# Designing a minibinder against a YopX family protein

The target is a YopX family protein from Bacillaceae; the sequence shown may be one domain of it.

Target sequence: MREIKFQVLIKHLFKTLQRIMDFESIKALDFTEQSITIEIDGETYKFHFSEVEFIKYTGLVDIEGREIYDADILKDDENFLWLVKYKQGAFVAECSDLMAEQQLSSINLYSKTIGNNLKNPELLGDSQ

Starting binder sequence, the first reference: MRFPPDMSPREFRRLLKAGIRLMGKDDYKALVRRARAGHSSSAEKRQAVVEAVLDAIERYLAR

A model of the two together, with the target as the first chain:
């Protein structure tokens, strides 16, 4: 059975101030109040669910053993970029330059994670 | 060219990368769009792209 874990993006009007917090930073979830309590730099903060985005673990690791999450940006061994997406019950990787999509399991061990599209959308700008 | 439609995911990626390197981004994308346009299923589109890219590479390397 795959491990159930996720990261949390803390939304901000200015995207450079957004933070992604690891699963271990989460101290509590309150479904009645729709709130999440997160430890940041030794202090605890409470956010409403509308103030965060939950980022699902894919169950797969990259070539360096780093856990791959939804919306991660992967760079392959020839410097092509692949965006991780969830489609029709499975994780896929999409390369805009190649106009191609592949199952994440077919490419994860040939790629390294360089960022996440929710925080670093500039990484997927036009490339040659 | 005569690569069968059962090529591996890695072989498929290598083929597409060869195509874009020879043709450049704009010409490659136009080729892929044209190849896909005549087909409705994912399998047919993939096969059409493979054949179109192989043909383009062959033309580029032959006279």
């Amino acid at each position: 059975m795959r491990e159930i874990k996720f990261q949390v993006l803390i939304k901000h009007l200015f995207k450079t101030l957004q933070r992604i917090m690891d699963f271990e930073s989460i101290k509590a979830l309150d479904f009645t109040e729709q709130s999440i309590t997160i430890e940041i730099d030794g202090e605890t903060y409470k956010f409403h669910f509308s103030e965060v985005e939950f980022i699902k673990y894919t169950g797969l690791v990259d070539i360096e053993g780093r856990e791959i999450y939804d919306a991660d940006i992967l760079k392959d061994d020839e410097n092509f970029l692949w965006l991780v997406k969830y489609k029709q019950g499975a994780f896929v990787a999409e390369c805009s330059d190649l106009m191609a999509e592949q199952q994440l399991s077919s490419i994860n061990l040939y790629s390294k994670t360089i960022g996440n599209n929710l925080k670093n959308p500039e990484l997927l700008g036009d490339s040659q | 060219m005569r690569f069968p439609p059962d090529m591996s995911p890695r072989e498929f990626r290598r083929l597409l990368k060869a195509g874009i390197r020879l043709m450049g981004k704009d010409d490659y994308k136009a080729l892929v769009r044209r190849a896909r346009a005549g087909h409705s299923s994912s399998a047919e589109k993939r096969q059409a792209v493979v054949e179109a890219v192989l043909d383009a590479i062959e033309r580029y390397l032959a006279r």

Everything said here about structure or binding comes from computation; none of it has been measured.

## 1. Lys17→Ala + Lys29→Gln

Once Lys17→Ala + Lys29→Gln is made, the predicted interaction with the target is strengthened. In the starting design, Lys17 on helix 1 forms salt bridges with target Asp76 and Glu78 and packs against Phe80 and Leu98. Ala17 keeps only the contacts with Glu78 and Phe80. On helix 2, Lys29 lies against Asp97 and Met99; Gln29 still touches Met99, and its side chain now hydrogen-bonds to the backbone of Ser96 and Asp97. Nearby binder arginines also gain contacts: Arg10 pairs with Asp77, Arg14 pairs with Glu78, and Arg21 adds a hydrogen bond to the backbone of Glu78. A likely reason is that the small alanine leaves the arginines room to reach the acidic residues. The two changes are not separated, and both enter the reference.

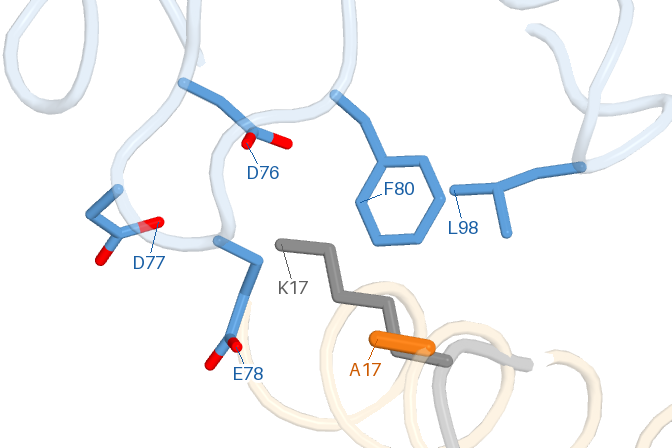
Close-up of Lys17→Ala near target Asp76, Asp77, Glu78, Phe80 and Leu98, with the old side chain gray, the new one orange and the target's residues blue. In every panel, a dashed line is a polar contact in that particular model; the text counts only contacts that most of the models share.

## 2. Ile20→Phe + Val50→Ala

The predicted outcome of Ile20→Phe + Val50→Ala is a gain in binding to the target. Residue 20 is on helix 1, where both isoleucine and phenylalanine pack against target Phe80, Asp97 and Leu98. Residue 50 is on helix 3 and has no steady target contact before or after. The list of contacts is therefore unchanged, but the larger aromatic side chain may fill the space beside Phe80 and Leu98 more fully. That is an inference, since the changes are made together. Both are carried forward.

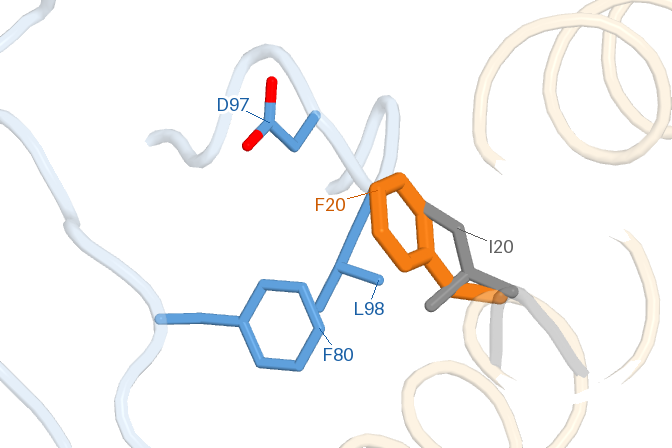
Close-up of Ile20→Phe near target Phe80, Asp97 and Leu98.

## 3. Phe20→Tyr + Tyr28→Phe + Arg46→Gln + Glu58→Arg

With Phe20→Tyr + Tyr28→Phe + Arg46→Gln + Glu58→Arg on the binder, predicted affinity is increased relative to the reference. Tyr20 packs against the same target residues as Phe20: Phe80, Asp97 and Leu98. On helix 2, Tyr28 packs on Leu98 and its side chain hydrogen-bonds to that residue's backbone; Phe28 keeps the packing and loses the hydrogen bond. Residues 46 and 58, both on helix 3, have no steady target contact in either version. The contacts do not explain the gain, because the only listed difference is a lost hydrogen bond. All four changes join the reference.

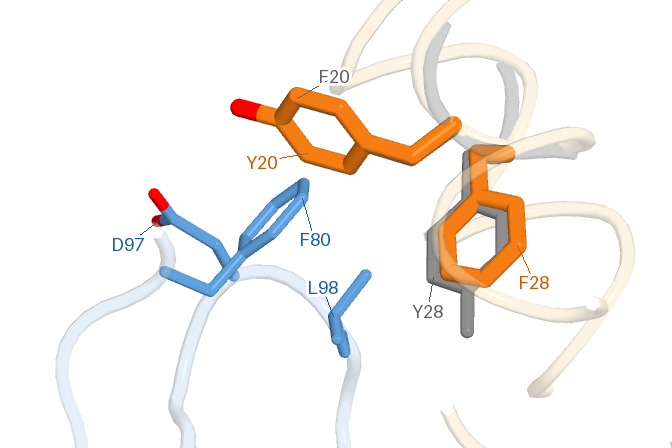
Close-up of Phe20→Tyr and Tyr28→Phe near target Phe80, Asp97 and Leu98.

## 4. Ala18→Tyr + Arg59→Glu

Ala18→Tyr + Arg59→Glu, when placed in the reference, is predicted to leave binding to the target about where it was. Residue 18 is on helix 1 and residue 59 on helix 3, and neither has a steady contact with the target before or after. Even a much larger side chain at 18 and a reversed charge at 59 bring no new contact, which probably explains the small effect. The reference is unchanged.

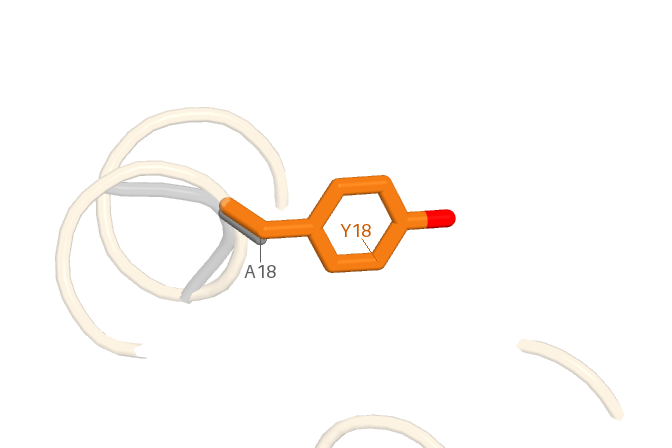
Close-up of Ala18→Tyr, with no target residue close enough to be drawn.

## 5. Tyr20→Thr + Arg33→Met

Relative to the reference, Tyr20→Thr + Arg33→Met makes the predicted interaction with the target weaker. Tyr20 packs on target Phe80, Asp97 and Leu98, whereas the shorter Thr20 reaches only Phe80. On helix 2, residue 33 packs on Met99 as either arginine or methionine, and binder Lys25 gains packing on Asp97. The lost aromatic bulk at 20 is the likelier cause, although the pairing leaves some doubt. Neither change is kept.

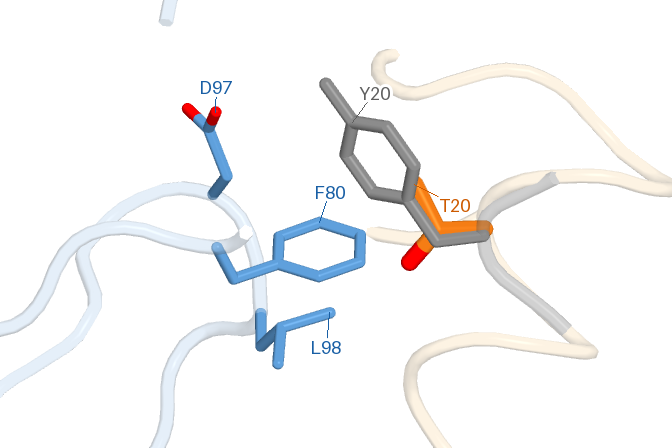
Close-up of Tyr20→Thr near target Phe80, Asp97 and Leu98.

## 6. Glu51→Arg + Asp55→Gln

Once Glu51→Arg + Asp55→Gln is made, the predicted interaction with the target is preserved, much as in the reference. Both residues are on helix 3 without a steady target contact, and the replacements make none either. The pair removes two negative charges and adds a positive one, yet this seems to matter little so far from the interface. The reference stays as it was.

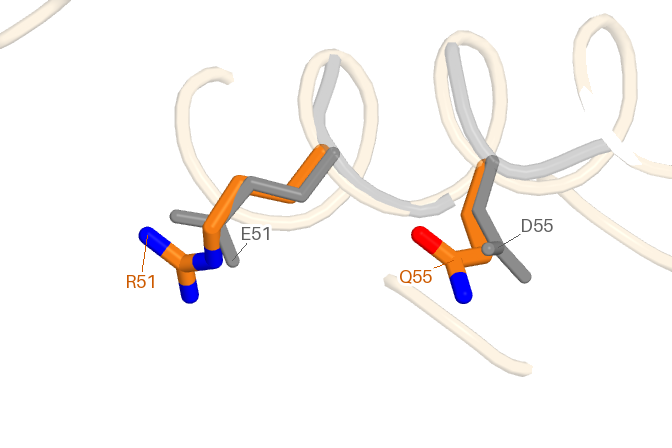
Close-up of Glu51→Arg and Asp55→Gln, with no target residue close enough to be drawn.

## 7. Ala17→Gly + Tyr20→Glu + Lys25→Arg + Phe28→Leu

The predicted outcome of Ala17→Gly + Tyr20→Glu + Lys25→Arg + Phe28→Leu is a large loss of binding to the target. In the reference, Ala17 packs on target Glu78 and Phe80, Tyr20 on Phe80, Asp97 and Leu98, and Phe28 on Leu98, while Lys25 forms a salt bridge with Asp97. The modelling finds no reliable placement for the variant, so its new contacts cannot be read. Glu20 is a plausible contributor, since it would put a negative charge where an aromatic ring sat beside Asp97, but four changes at once leave the blame unassigned. None is kept.

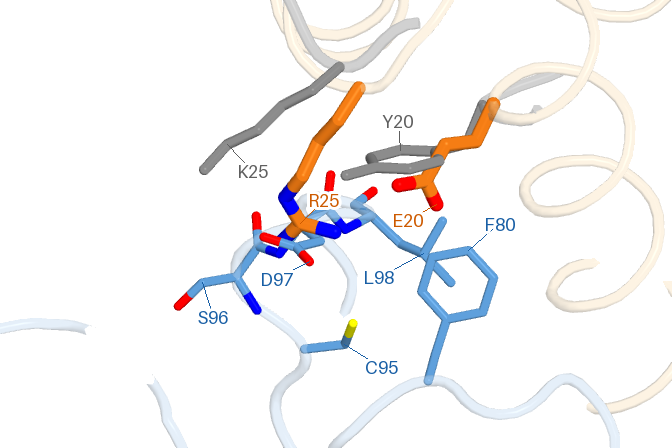
Close-up of Lys25→Arg and Tyr20→Glu, with the variant laid onto the earlier design's pose near target Phe80, Cys95, Ser96, Asp97 and Leu98.

## 8. Ser8→Thr + Phe12→Tyr + Arg34→Glu + Ser40→Arg

With Ser8→Thr + Phe12→Tyr + Arg34→Glu + Ser40→Arg on the binder, predicted affinity is about matched to the reference. Residue 12, on helix 1, makes only a marginal contact with target Gln102, as phenylalanine or as tyrosine. Residues 8 and 40 are in loops and residue 34 is on helix 2; none has a steady target contact in either version. With so little touching the target, a small effect is unsurprising. The reference does not change.

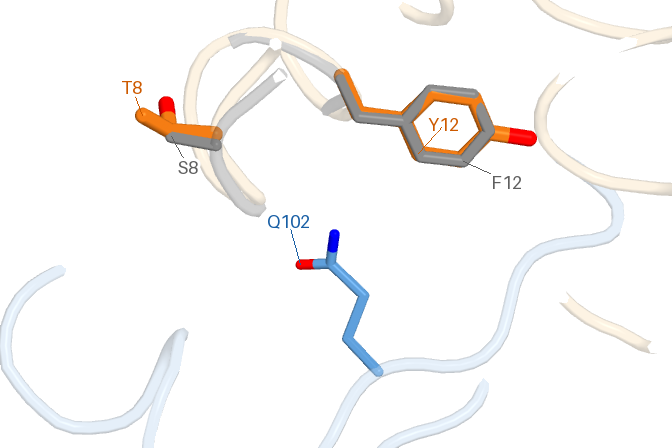
Close-up of Phe12→Tyr and Ser8→Thr near target Gln102.

## 9. Pro5→Glu + His39→Gln

Pro5→Glu + His39→Gln, when placed in the reference, is predicted to leave binding to the target roughly where it was. Both positions are in loops, and neither the old nor the new side chains have a steady contact with the target. The added negative charge at 5 has no partner there, which fits the flat result. Neither change is carried forward.

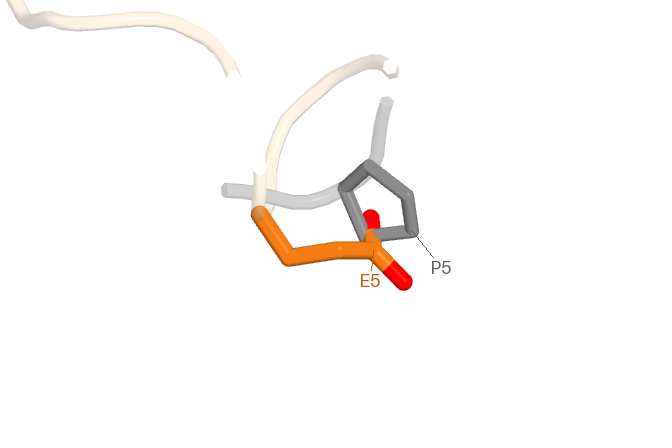
Close-up of Pro5→Glu, with no target residue close enough to be drawn.

## 10. Arg34→Glu + Glu51→Arg

Relative to the reference, Arg34→Glu + Glu51→Arg makes the predicted interaction with the target neither clearly stronger nor clearly weaker. The charges at 34 on helix 2 and 51 on helix 3 are swapped, leaving the binder's net charge unchanged. Neither residue has a steady target contact before or after, so there is little at the interface for the swap to alter. The reference stands.

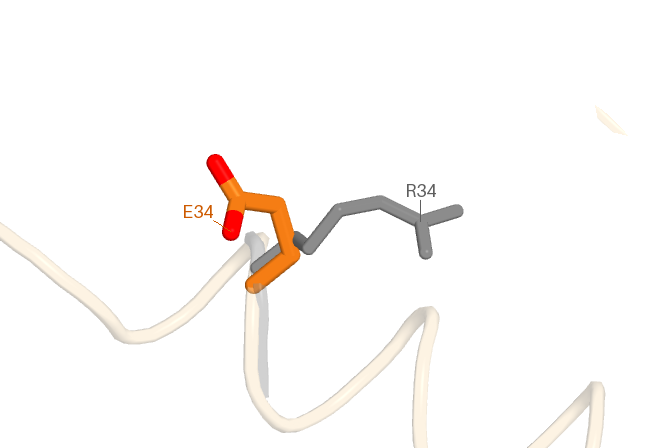
Close-up of Arg34→Glu, with no target residue close enough to be drawn.

## 11. Arg2→Pro + Phe3→Asn

Once Arg2→Pro + Phe3→Asn is made, the predicted interaction with the target is preserved, close to that of the reference. These residues are in the loop at the start of the binder. A positive charge and an aromatic ring are lost, but neither had a steady target contact, and the new residues form none. Their distance from the target probably accounts for the result. The reference is unchanged.

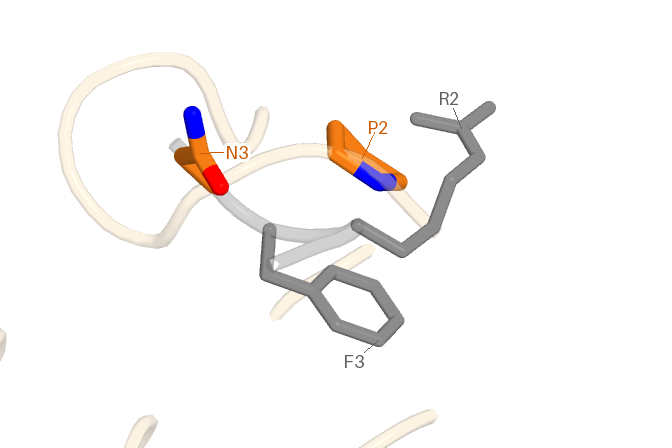
Close-up of Arg2→Pro and Phe3→Asn, with no target residue close enough to be drawn.

## 12. Arg10→Gln + Phe12→Leu + Arg21→Phe + Val32→Met

The predicted outcome of Arg10→Gln + Phe12→Leu + Arg21→Phe + Val32→Met is a large loss of binding to the target. Gln10 still packs on target Tyr110 but loses the salt bridge with Asp77. Phe21 packs on Phe80, giving up Arg21's salt bridge and backbone hydrogen bond with Glu78. Leu12 loses a marginal contact with Gln102, while residue 32 packs on Met99 either way. Binder Arg13 turns from Gln102 and the Ser106 backbone to pair with Asp76 and Asp77, and Arg14 also pairs with Asp77. Removing two positive charges from an acidic region probably hurts, though no single change can be blamed. All four are dropped.

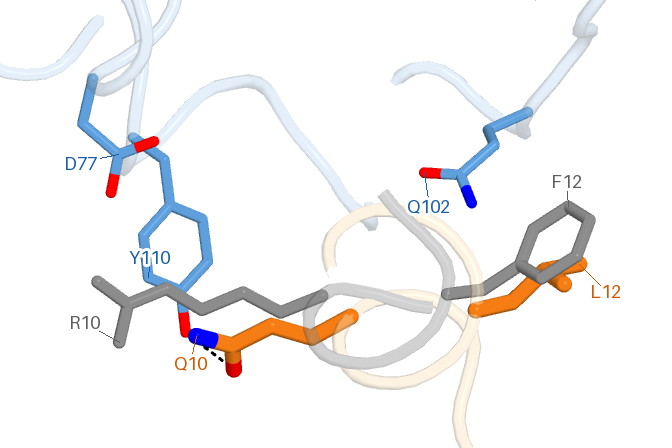
Close-up of Arg10→Gln and Phe12→Leu near target Asp77, Gln102 and Tyr110.

## 13. Arg13→Ser + Tyr20→Phe + Arg21→Lys + Arg33→Lys

With Arg13→Ser + Tyr20→Phe + Arg21→Lys + Arg33→Lys on the binder, predicted affinity is greatly decreased relative to the reference. Arg13 packs on target Trp82, Gln102 and Ile107 and hydrogen-bonds to Gln102 and the Ser106 backbone; Ser13 keeps only a hydrogen bond to Gln102. Lys21 loses the salt bridge and hydrogen bond to Glu78, and Lys33 has only a slight contact with Met99. Phe20 keeps all of Tyr20's contacts. Serine is probably too short to replace Arg13, but its share of the loss is not isolated. The reference stays.

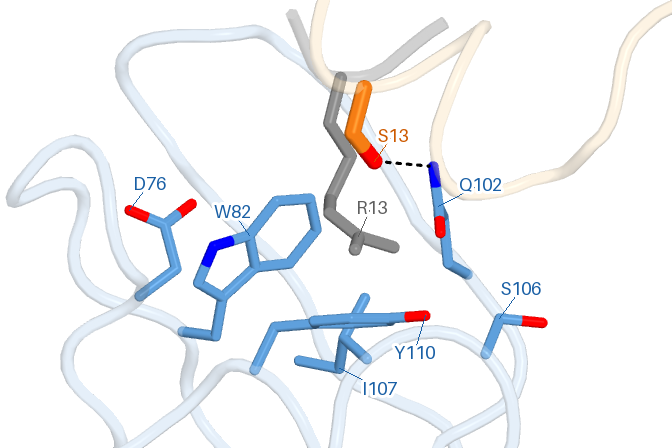
Close-up of Arg13→Ser near target Asp76, Trp82, Gln102, Ser106, Ile107 and Tyr110.

## 14. Ser40→Arg + Leu54→Gln

Ser40→Arg + Leu54→Gln, when placed in the reference, is predicted to leave binding to the target nearly where it was. Residue 40 is in a loop and residue 54 on helix 3. Neither has a steady target contact, and the longer, charged Arg40 does not find one. The absence of contact is the simplest explanation. Neither change is kept.

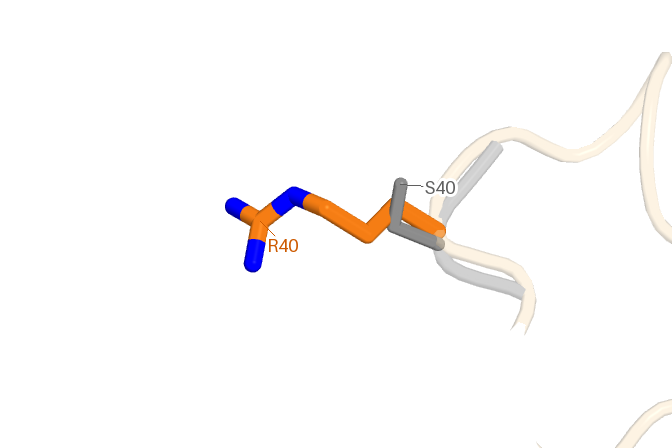
Close-up of Ser40→Arg, with no target residue close enough to be drawn.

## 15. Tyr20→Phe + Gln47→Arg

Relative to the reference, Tyr20→Phe + Gln47→Arg makes the predicted interaction with the target neither notably stronger nor notably weaker. Phe20 packs on target Phe80, Asp97 and Leu98, just as Tyr20 does, and residue 47 on helix 3 has no steady target contact in either form. The shared aromatic ring probably matters more at position 20 than the tyrosine hydroxyl. The reference keeps Tyr20.

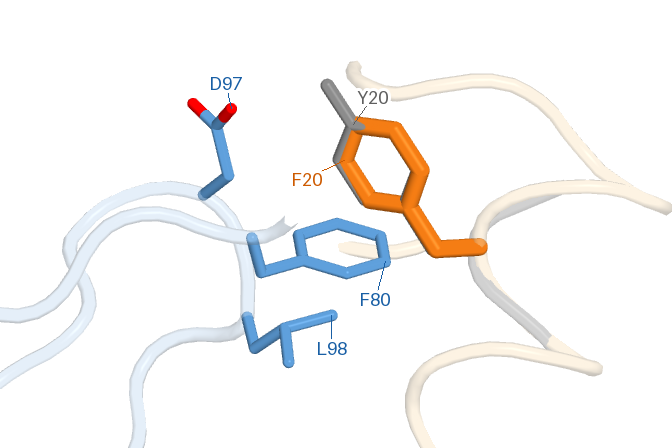
Close-up of Tyr20→Phe near target Phe80, Asp97 and Leu98.

## 16. Phe12→His + Arg13→Gln + Phe28→Met + Arg33→Lys

Once Phe12→His + Arg13→Gln + Phe28→Met + Arg33→Lys is made, the predicted interaction with the target is severely undermined. The reference has Arg13 against target Trp82, Gln102, Ser106 and Ile107, Phe28 on Leu98, Arg33 on Met99, and Phe12 just grazing Gln102. The variant's pose is too uncertain to say what replaces these contacts. Losing the charge and length of Arg13 may contribute, but the four changes cannot be told apart. All are discarded.

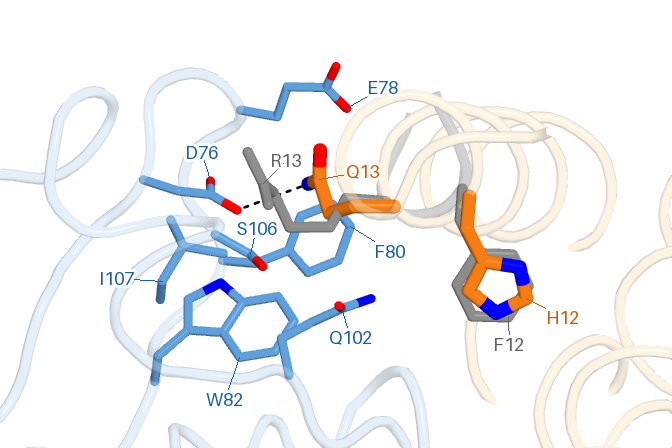
Close-up of Arg13→Gln and Phe12→His near target Asp76, Glu78, Phe80, Trp82, Gln102, Ser106 and Ile107.

## 17. Ala17→Asn + Arg33→Leu

The predicted outcome of Ala17→Asn + Arg33→Leu is a large loss of binding to the target. Asn17 still packs on target Glu78 and Phe80, and Leu33 still packs on Met99. The differences lie next door: binder Arg14 no longer packs on Glu78, and Arg21 loses its salt bridge with that residue. The bulkier Asn17 may disturb these arginines, although the pairing with Arg33→Leu leaves this unproven. Neither change enters the reference.

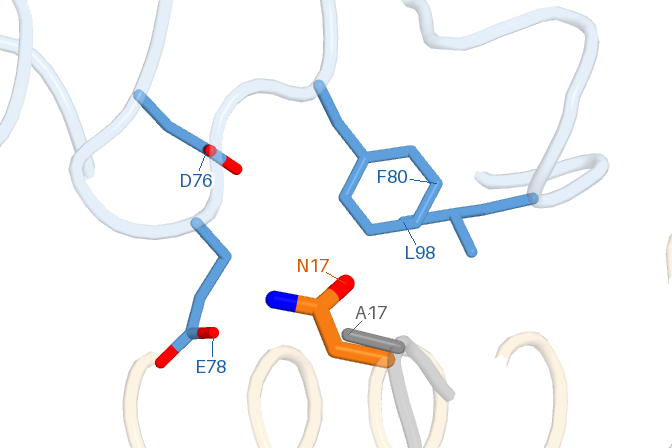
Close-up of Ala17→Asn near target Asp76, Glu78, Phe80 and Leu98.

## 18. Arg13→Leu + Arg21→Ile

With Arg13→Leu + Arg21→Ile on the binder, predicted affinity is greatly decreased relative to the reference. Arg13 packs on target Trp82, Gln102 and Ile107 and hydrogen-bonds to Gln102 and the Ser106 backbone, while Arg21 holds Glu78 through a salt bridge and a backbone hydrogen bond. No dependable pose emerges for the variant. Leucine and isoleucine can neither carry the charge nor form these polar contacts, a likely reason for the loss, though the two positions are not separated. The reference remains as trial 3 left it.

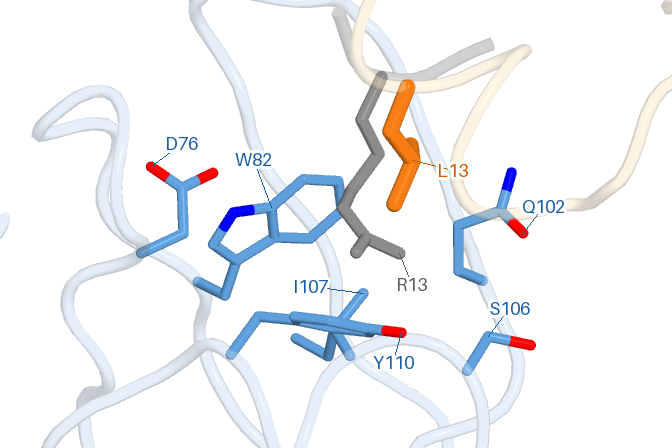
Close-up of Arg13→Leu near target Asp76, Trp82, Gln102, Ser106, Ile107 and Tyr110.

## The best design

The best design is the one reached in trial 3, and it is predicted to bind far better than the start. It combines Lys17→Ala, Ile20→Tyr, Tyr28→Phe, Lys29→Gln, Arg46→Gln, Val50→Ala and Glu58→Arg.

Final binder sequence: MRFPPDMSPREFRRLLAAGYRLMGKDDFQALVRRARAGHSSSAEKQQAVAEAVLDAIRRYLAR

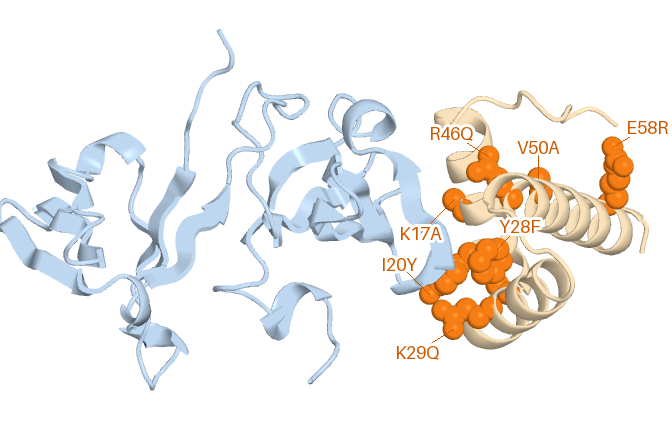
The whole final complex, with the target pale blue, the binder pale orange and the side chains that differ from the start shown as orange spheres.

## What this target wants from a binder

The predictions favor a binder whose helix 1 carries most of the interface, supported by helix 2. Arginines suit the acidic stretch of the target, Asp76 to Glu78: Arg10, Arg14 and Arg21 all pair with it. Arg13 instead reaches Trp82, Gln102, Ser106 and Ile107. Every trial that replaces Arg13 or Arg21 is predicted to lose heavily, always alongside other changes, so keeping both is the cautious choice.

Position 17 appears to favor a small side chain. Alanine arrives with a gain, while glycine and asparagine each appear in variants with large losses, none of them isolated. Position 20 favors an aromatic residue against Phe80 and Leu98. Phenylalanine and tyrosine look interchangeable, while threonine and glutamate accompany losses.

On helix 2, Phe28 packs on Leu98, Gln29 hydrogen-bonds to the backbone of Ser96 and Asp97, and Lys25 pairs with Asp97. These are reasonable to keep, though their separate worth is untested. Arg33 is less clear: methionine, leucine and lysine there all coincide with losses, but never alone.

The tested changes on helix 3 and in the loops, away from the target, are predicted to matter little in the final design. Those positions offer freedom for other needs, but little leverage on binding. What the predictions advise against is trading the helix 1 arginines for neutral side chains, or placing a negative charge at position 20 beside Asp97.